# Shaping a minibinder against QueH

A loop proline, covered by side chains from the binder's fourth helix, marks this site on the epoxyqueuosine reductase QueH from the Patescibacteria group.

Target sequence: MKLLLHACCGGCGSWIPQELSKKWDVTLYFFNPNIHPKQEYEERLKNVQRAAKHLRLPLIVEDYDPKAWLSAVHGLEQEPEGGKRCTTCFNYRLEKTAHTAKTLGFDVFASTLTIGRNKKAEIINPLGGKIAKKFGIPFLARDFKKQEGTNFSVTCAEHFGIARQTYCGCVFSRKKTPCVL

Starting binder, 70 residues: NEKEIFEELAYAYFYEPGEDEEEIKKIIKEKGLEGIYEEFKEALKSGKLSENEKKFLKSMIKIYDKIFNQ

The predicted pose of the binder on its target:
Amino acid sequence: MKLLLHACCGGCGSWIPQELSKKWDVTLYFFNPNIHPKQEYEERLKNVQRAAKHLRLPLIVEDYDPKAWLSAVHGLEQEPEGGKRCTTCFNYRLEKTAHTAKTLGFDVFASTLTIGRNKKAEIINPLGGKIAKKFGIPFLARDFKKQEGTNFSVTCAEHFGIARQTYCGCVFSRKKTPCVL
Amino acid sequence: NEKEIFEELAYAYFYEPGEDEEEIKKIIKEKGLEGIYEEFKEALKSGKLSENEKKFLKSMIKIYDKIFNQ
């Protein structure tokens, strides 16, 4: 069965595709127009490209179009982190993933968005379920933090302390106090 | 395990925002995987579904068959 995996972070995301490849024909999908500046986007893309090459997995990369994303979140710039802007951003990326998975004949879609901050699975999994019904393609509702407990801590420490990266790459999340974890 | 795969896919279908995640997992376990599978087959007979809802249910049935009825 073919799974399209939305990859939000290259550094922490290499373990997840390896784990899923045990049971799925995994294709990686990089669609993260929220990441700013372009250099940060390119760094995260390079990490996903290295993971895809190392694991011998196909990778689909969407065009970088941050202006379209900015339009999608317009009027939400002042929302708190984890609020309406973040929900809209997750929906924007997951809908594109589901549409692409359906168009290209994938059986299931999933996302690495549930790794990192606490409670993202409680936001992402309901959105994924709604989108699955809307696009007619099943969503794998998995909390990768629970499966990666020990490995998550080691892997993320190697990428200069995941606890210091309190933002999704989005310009509107960078103005927070560093001690948000 | 393949039982967990189908449960995770079914969880996403039943989950509504604001609901208790553990309560939804309990409901899925009470229905059982075969019970959910039969429910999806009956829902396809209803004729009240959108095309995308039909495609979703057909995809879930196909996945069940590939895991358990191959």

That proline is target P138. All structures and binding changes here are computed, not measured. Each mutant is made from the current lead, the best design so far, and compared with it.

## 1. E53D

Would E53D make predicted binding worse or better? Far worse. Binder E53, in helix 4, only grazes target K133. Aspartate keeps the charge on a shorter side chain, yet the mutant cannot be placed reliably on the target. So faint a contact does not explain the loss.

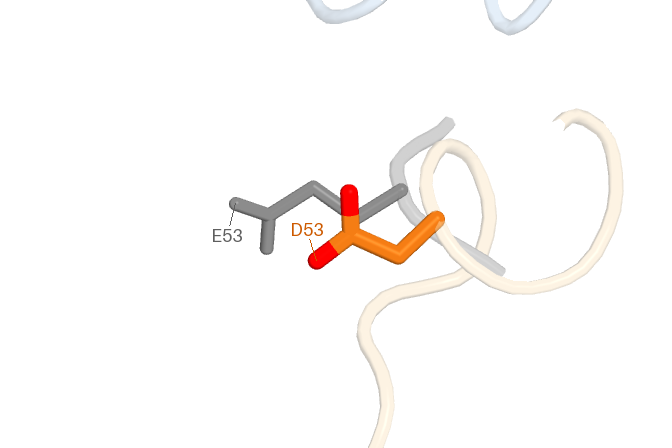
E53D, with the old side chain gray and the new one orange; target residues, blue elsewhere, are too distant to appear. Dashes in these pictures mark polar contacts in a single prediction; the text goes by what most predictions agree on, which may be fewer bonds.

## 2. I67V

True or false: is I67V predicted to bind less tightly than the current lead? True, much less tightly. Binder I67, in helix 4, rests against target M1, and with valine no dependable complex emerges. The smaller side chain may fall short of the methionine.

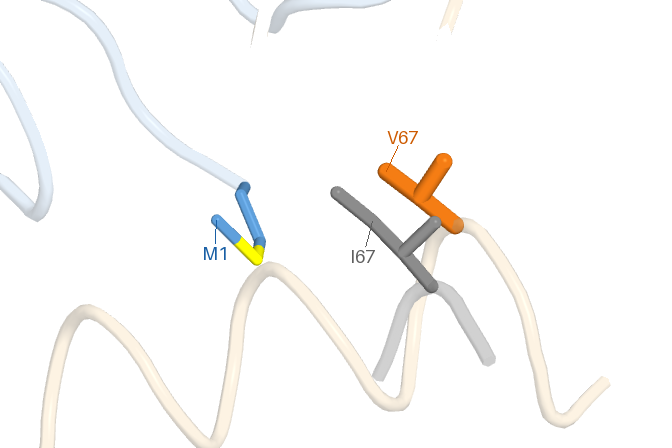
I67V beside target M1.

## 3. E21H

Is E21H a worry for binding? No, it is predicted to enhance it, and this mutant becomes the current lead. Binder E21, in helix 2, brushes target E122 and K146, while histidine makes no lasting contact here. Removing a negative charge near E122 may relieve repulsion.

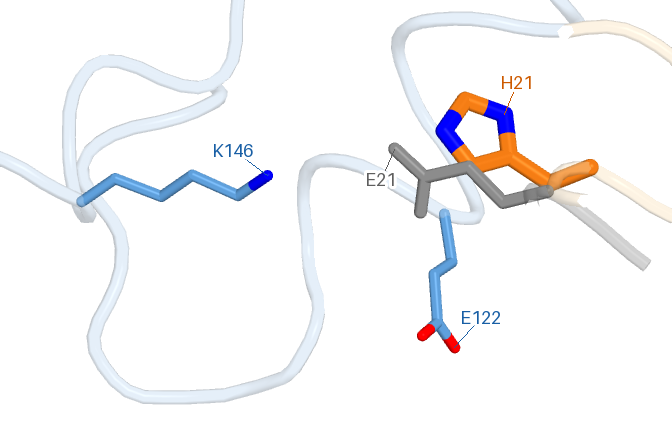
E21H with target E122 and K146.

## 4. F14Y+K55T

How does F14Y+K55T compare with the current lead? It is predicted to bind more tightly, and both swaps are kept. Binder position 14, in helix 1, has no persistent target contact with either ring. In helix 4, T55 lies against target G136 as K55 did, but without putting a positive charge near target K102.

Binder Y11 also gains contact with target N125, and binder E22 forms a salt bridge with target K146. Reduced repulsion is a plausible reason, though neither swap is tested alone.

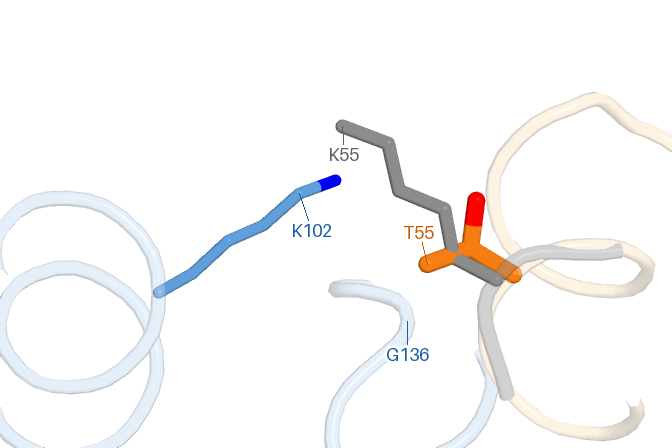
K55T with target K102 and G136.

## 5. S59M

Does S59M make this a weaker binder? Yes, far weaker in the prediction. Binder S59, in helix 4, sits against target P138. Methionine touches target D107 as well, but binder E22 loses its bridge to target K146 and binder I67 leaves target M1. The extra bulk may shift the binder out of position.

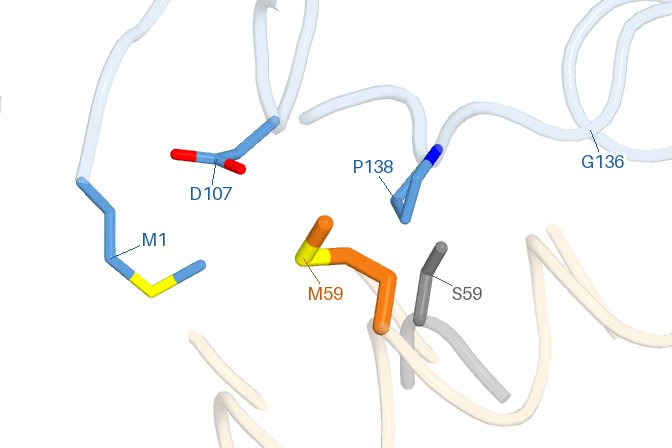
S59M among target M1, D107, G136 and P138.

## 6. Y15D

Would Y15D hurt or help predicted binding? It would hurt it badly. Binder Y15, in the loop after helix 1, leans on target P126, whereas the aspartate mutant finds no convincing placement. A carboxylate is probably a poor partner for the nonpolar proline ring.

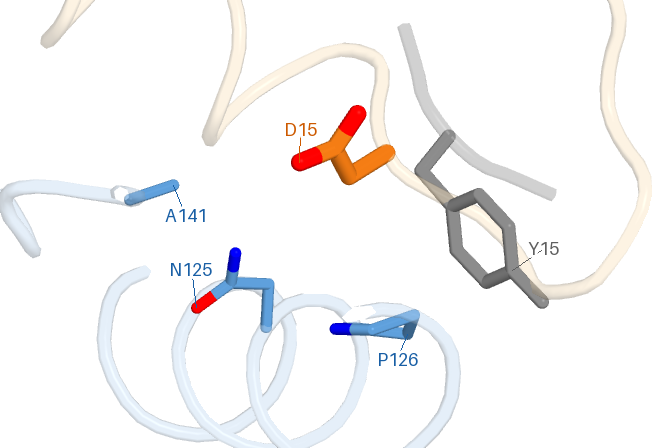
Y15D with target N125, P126 and A141.

## 7. E8N

True or false: does E8N loosen predicted binding? True, by a wide margin. Binder E8, in helix 1, lies along target L140, A141 and R142 and forms a salt bridge with that arginine. Of these, asparagine retains only A141, hydrogen bonding to its backbone.

Contacts around target K133 also rearrange, and binder I67 parts from target M1. A short, neutral amide apparently cannot replace glutamate's reach and charge.

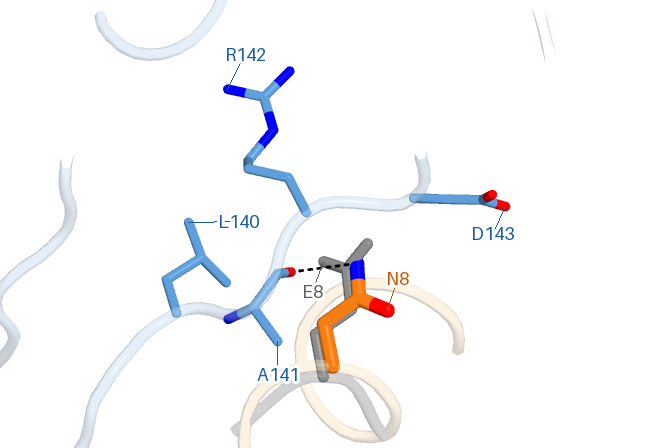
E8N with target L140, A141, R142 and D143.

## 8. A12M

Should A12M raise concern about binding? Yes, binding is predicted to worsen sharply. Binder A12, in helix 1, nestles against target G129, and its backbone hydrogen bonds to target K133. With methionine, the binding arrangement becomes uncertain. Glycine lets a helix approach closely, probably leaving little room beyond a methyl group.

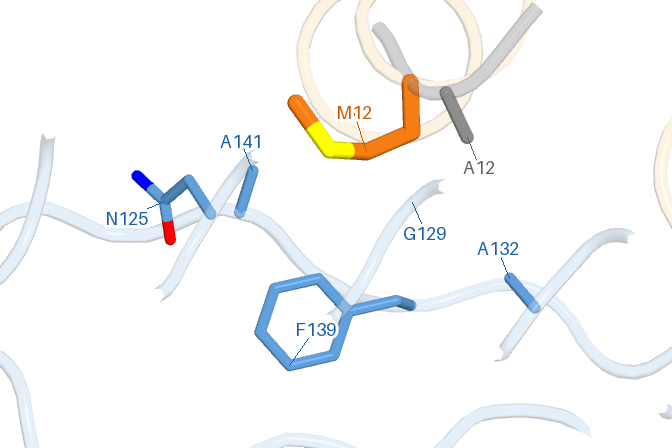
A12M among target N125, G129, A132, F139 and A141.

## 9. K66H

How does K66H bind relative to the current lead? More weakly, according to the model. Both residues touch target M1 from helix 4, but with histidine, binder I67 loses M1 and binder E22 loses its bridge to target K146. These losses may outweigh any relief as binder K25 moves away from the like-charged K146.

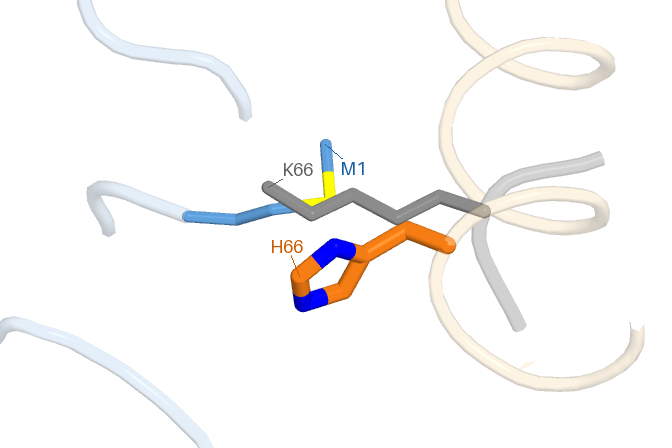
K66H beside target M1.

## 10. E53D+I63Y

Does E53D+I63Y weaken the binder? Yes, predicted binding falls steeply. In helix 4, binder I63 fits against target M1 and P138, while E53 skims target K133. The mutant yields no trustworthy complex. Tyrosine may be too bulky, but E53D alone does similar harm to the starting design, so I63Y cannot be singled out.

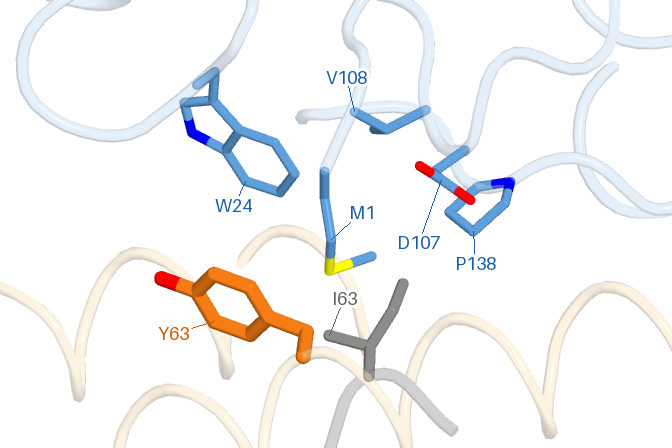
I63Y among target M1, W24, D107, V108 and P138.

## 11. Y14F+H21E

Would Y14F+H21E leave modelled binding worse or better? Much worse. Both swaps restore starting residues. Binder position 14 still lacks a stable target contact, but H21 by now rests on target E122 and N125, which glutamate fails to hold. Binder A12 also trades target G129 and K133 for F139, and binder E22 loses its salt bridge. Renewed repulsion from E122 would fit the earlier E21H result, although Y14F may contribute.

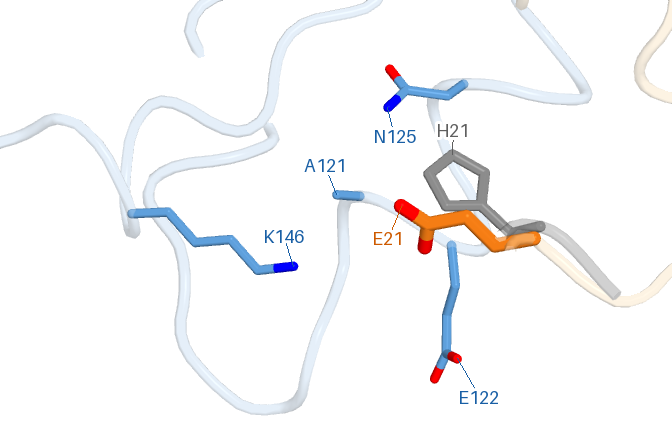
H21E with target A121, E122, N125 and K146.

## 12. A12L

True or false: is A12L expected to bind less tightly? True, and the drop is large. Binder A12 fits closely against target G129, while the leucine mutant has no reliable docked position. As with methionine, crowding is the likely cause, however nonpolar the side chain.

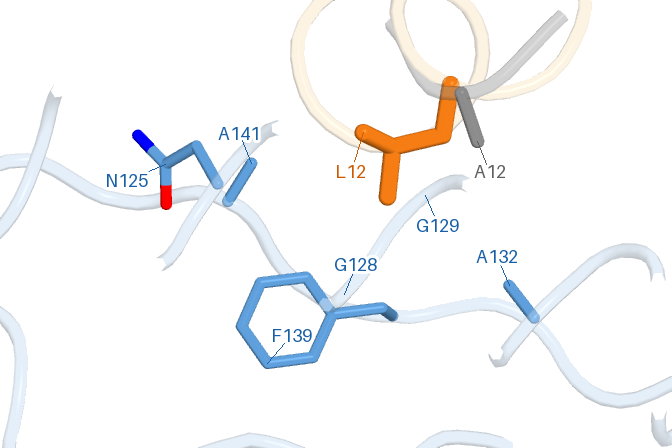
A12L among target N125, G128, G129, A132, F139 and A141.

## 13. E8D+E53N

Is there reason to worry about E8D+E53N? Yes, binding is predicted to suffer greatly. Binder D8 keeps target A141 but loses L140 and the R142 salt bridge. Binder N53 grazes target K133 as before, and binder L9 picks up target W24. The acid at position 8 seems to need glutamate's length, though the paired swap leaves the cause open.

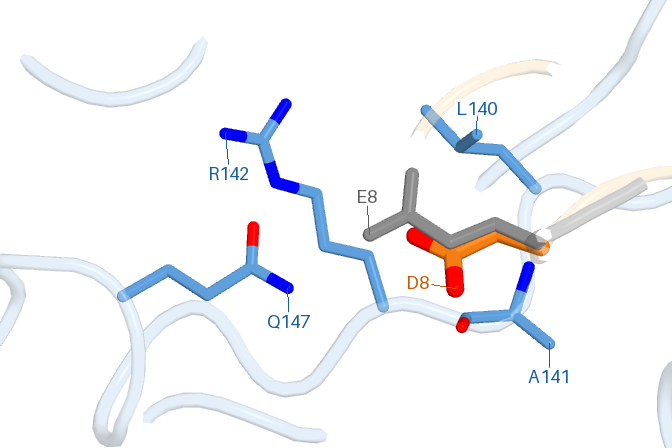
E8D with target L140, A141, R142 and Q147.

## 14. L9E

Does L9E give a weaker binder? Yes, a much weaker one in the model. Binder L9, in helix 1, tucks against target V108, P138 and L140. With glutamate, no credible complex forms, probably because burying a charge on this hydrophobic patch is costly.

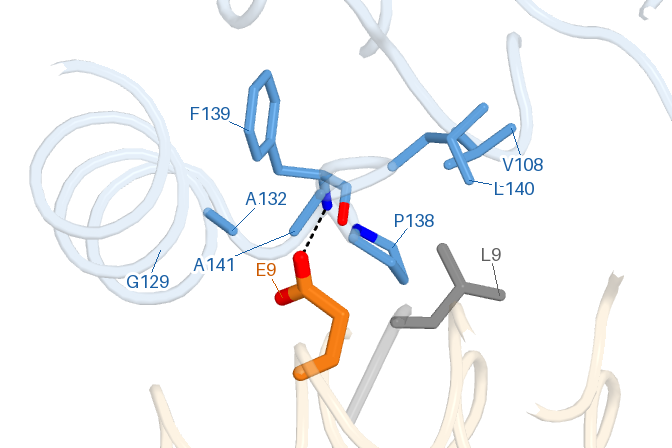
L9E amid target residues including V108, P138 and L140.

## 15. A12E+N52Y

Would A12E+N52Y worsen or improve predicted binding? It would worsen it greatly. Binder N52, in helix 4, hydrogen bonds to target K102 and the backbone of K134 while lying against K134 and F135. The mutant cannot be positioned with confidence. Glutamate may crowd target G129 where binder A12 fits, and tyrosine may disrupt the hydrogen bonds, but their effects cannot be separated.

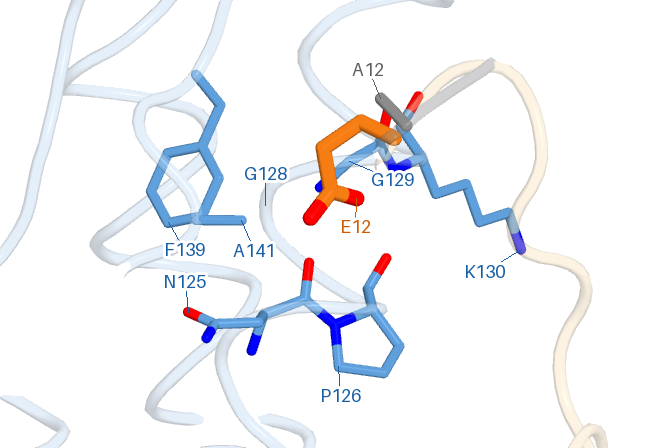
A12E, laid onto the earlier design's pose, with target residues including N125, G129 and F139.

## 16. E8L

True or false: does E8L bind less tightly in the model? True, it binds less tightly. Binder L8 keeps target L140 but gives up A141 and the R142 salt bridge. Binder Y11 also loses target N125, and binder A12 loses target G129 and K133. Nonpolar contact seems only a partial substitute for glutamate.

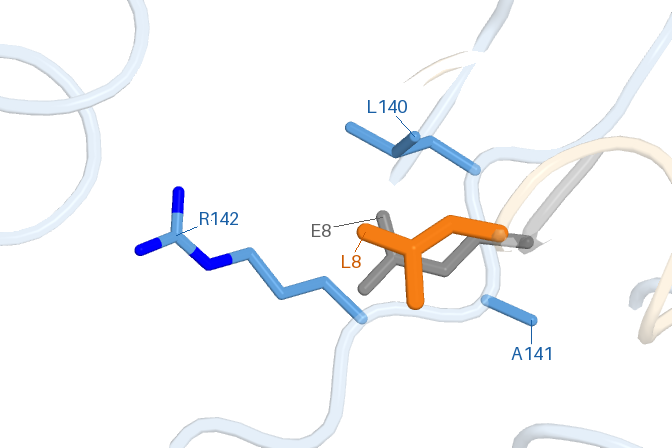
E8L with target L140, A141 and R142.

## 17. Y15V

Is Y15V a worry for binding? No, it is predicted to strengthen it, and this mutant becomes the current lead. Valine keeps the binder loop against target P126. Binder H21 gains a hydrogen bond to the backbone of target E122, although binder L9 loses target P138 and binder E22 loses its bridge to target K146. A compact nonpolar side chain may cover the proline while letting helix 2 settle.

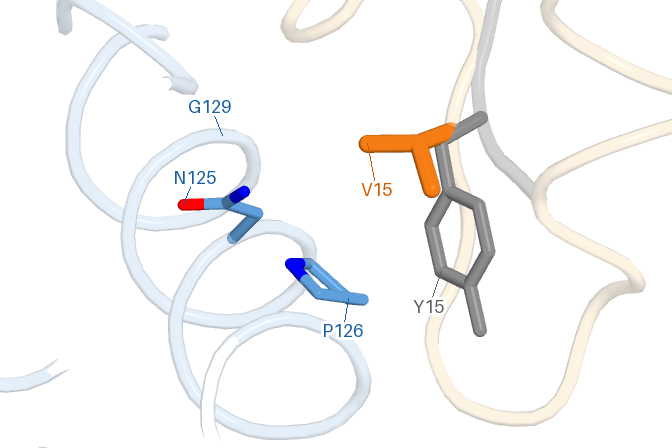
Y15V with target N125, P126 and G129.

## 18. V15A+N52L

How does V15A+N52L compare with the current lead? It is predicted to bind far more weakly. Binder A15 only brushes target P126 and K133. Binder L52 still meets target K134 and F135 but cannot make asparagine's hydrogen bonds. Either loss could be responsible, and the return of binder E22's salt bridge does not compensate.

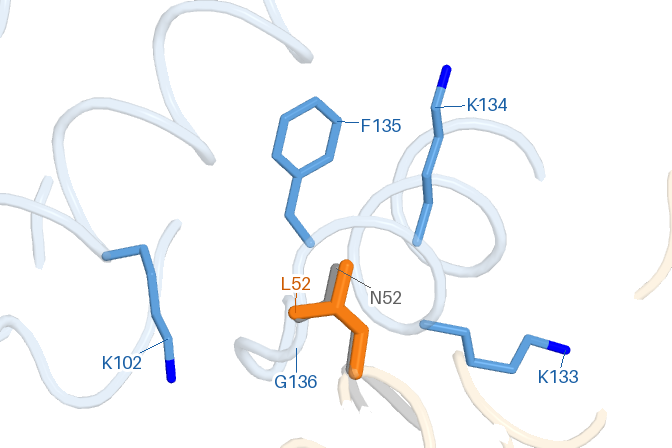
N52L with target K102, K133, K134, F135 and G136.

## What this target wants

The best design carries F14Y+Y15V+E21H+K55T. Its interface is confidently modelled, and it is predicted to bind far better than the start.

Final sequence: NEKEIFEELAYAYYVEPGEDHEEIKKIIKEKGLEGIYEEFKEALKSGKLSENEKTFLKSMIKIYDKIFNQ

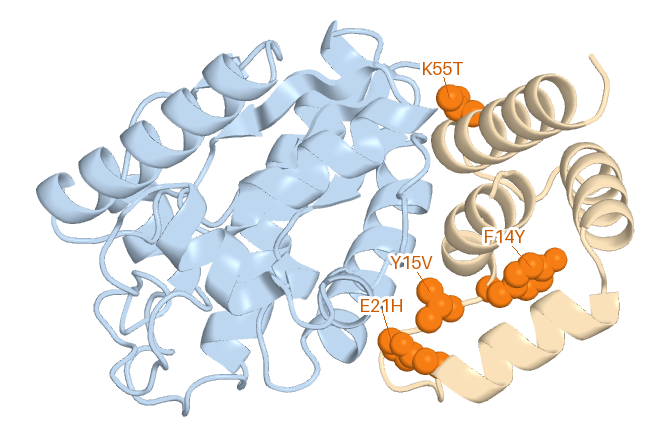
The final complex, with the target pale blue, the binder pale orange and side chains that differ from the start as orange spheres.

In the binder's first helix, the predictions favor glutamate at 8 to reach target R142, leucine at 9 against target V108 and L140, and a small alanine at 12 facing target G129. Beyond it, they favor a compact nonpolar valine at 15 on target P126, and histidine over glutamate at 21 near target E122.

In helix 4, they favor a small serine at 59, which surrounds target P138 together with binder F56, M60 and I63, and they favor keeping binder K66 and I67 toward target M1. Hydrogen-bonding asparagine at 52 and neutral threonine at 55 appear to suit target K102, though that evidence comes from paired swaps.

The predictions argue against bulk at binder positions 12 and 59, acids at 9, 15 and 21, and shortening E8 or, for reasons the contacts leave unclear, E53.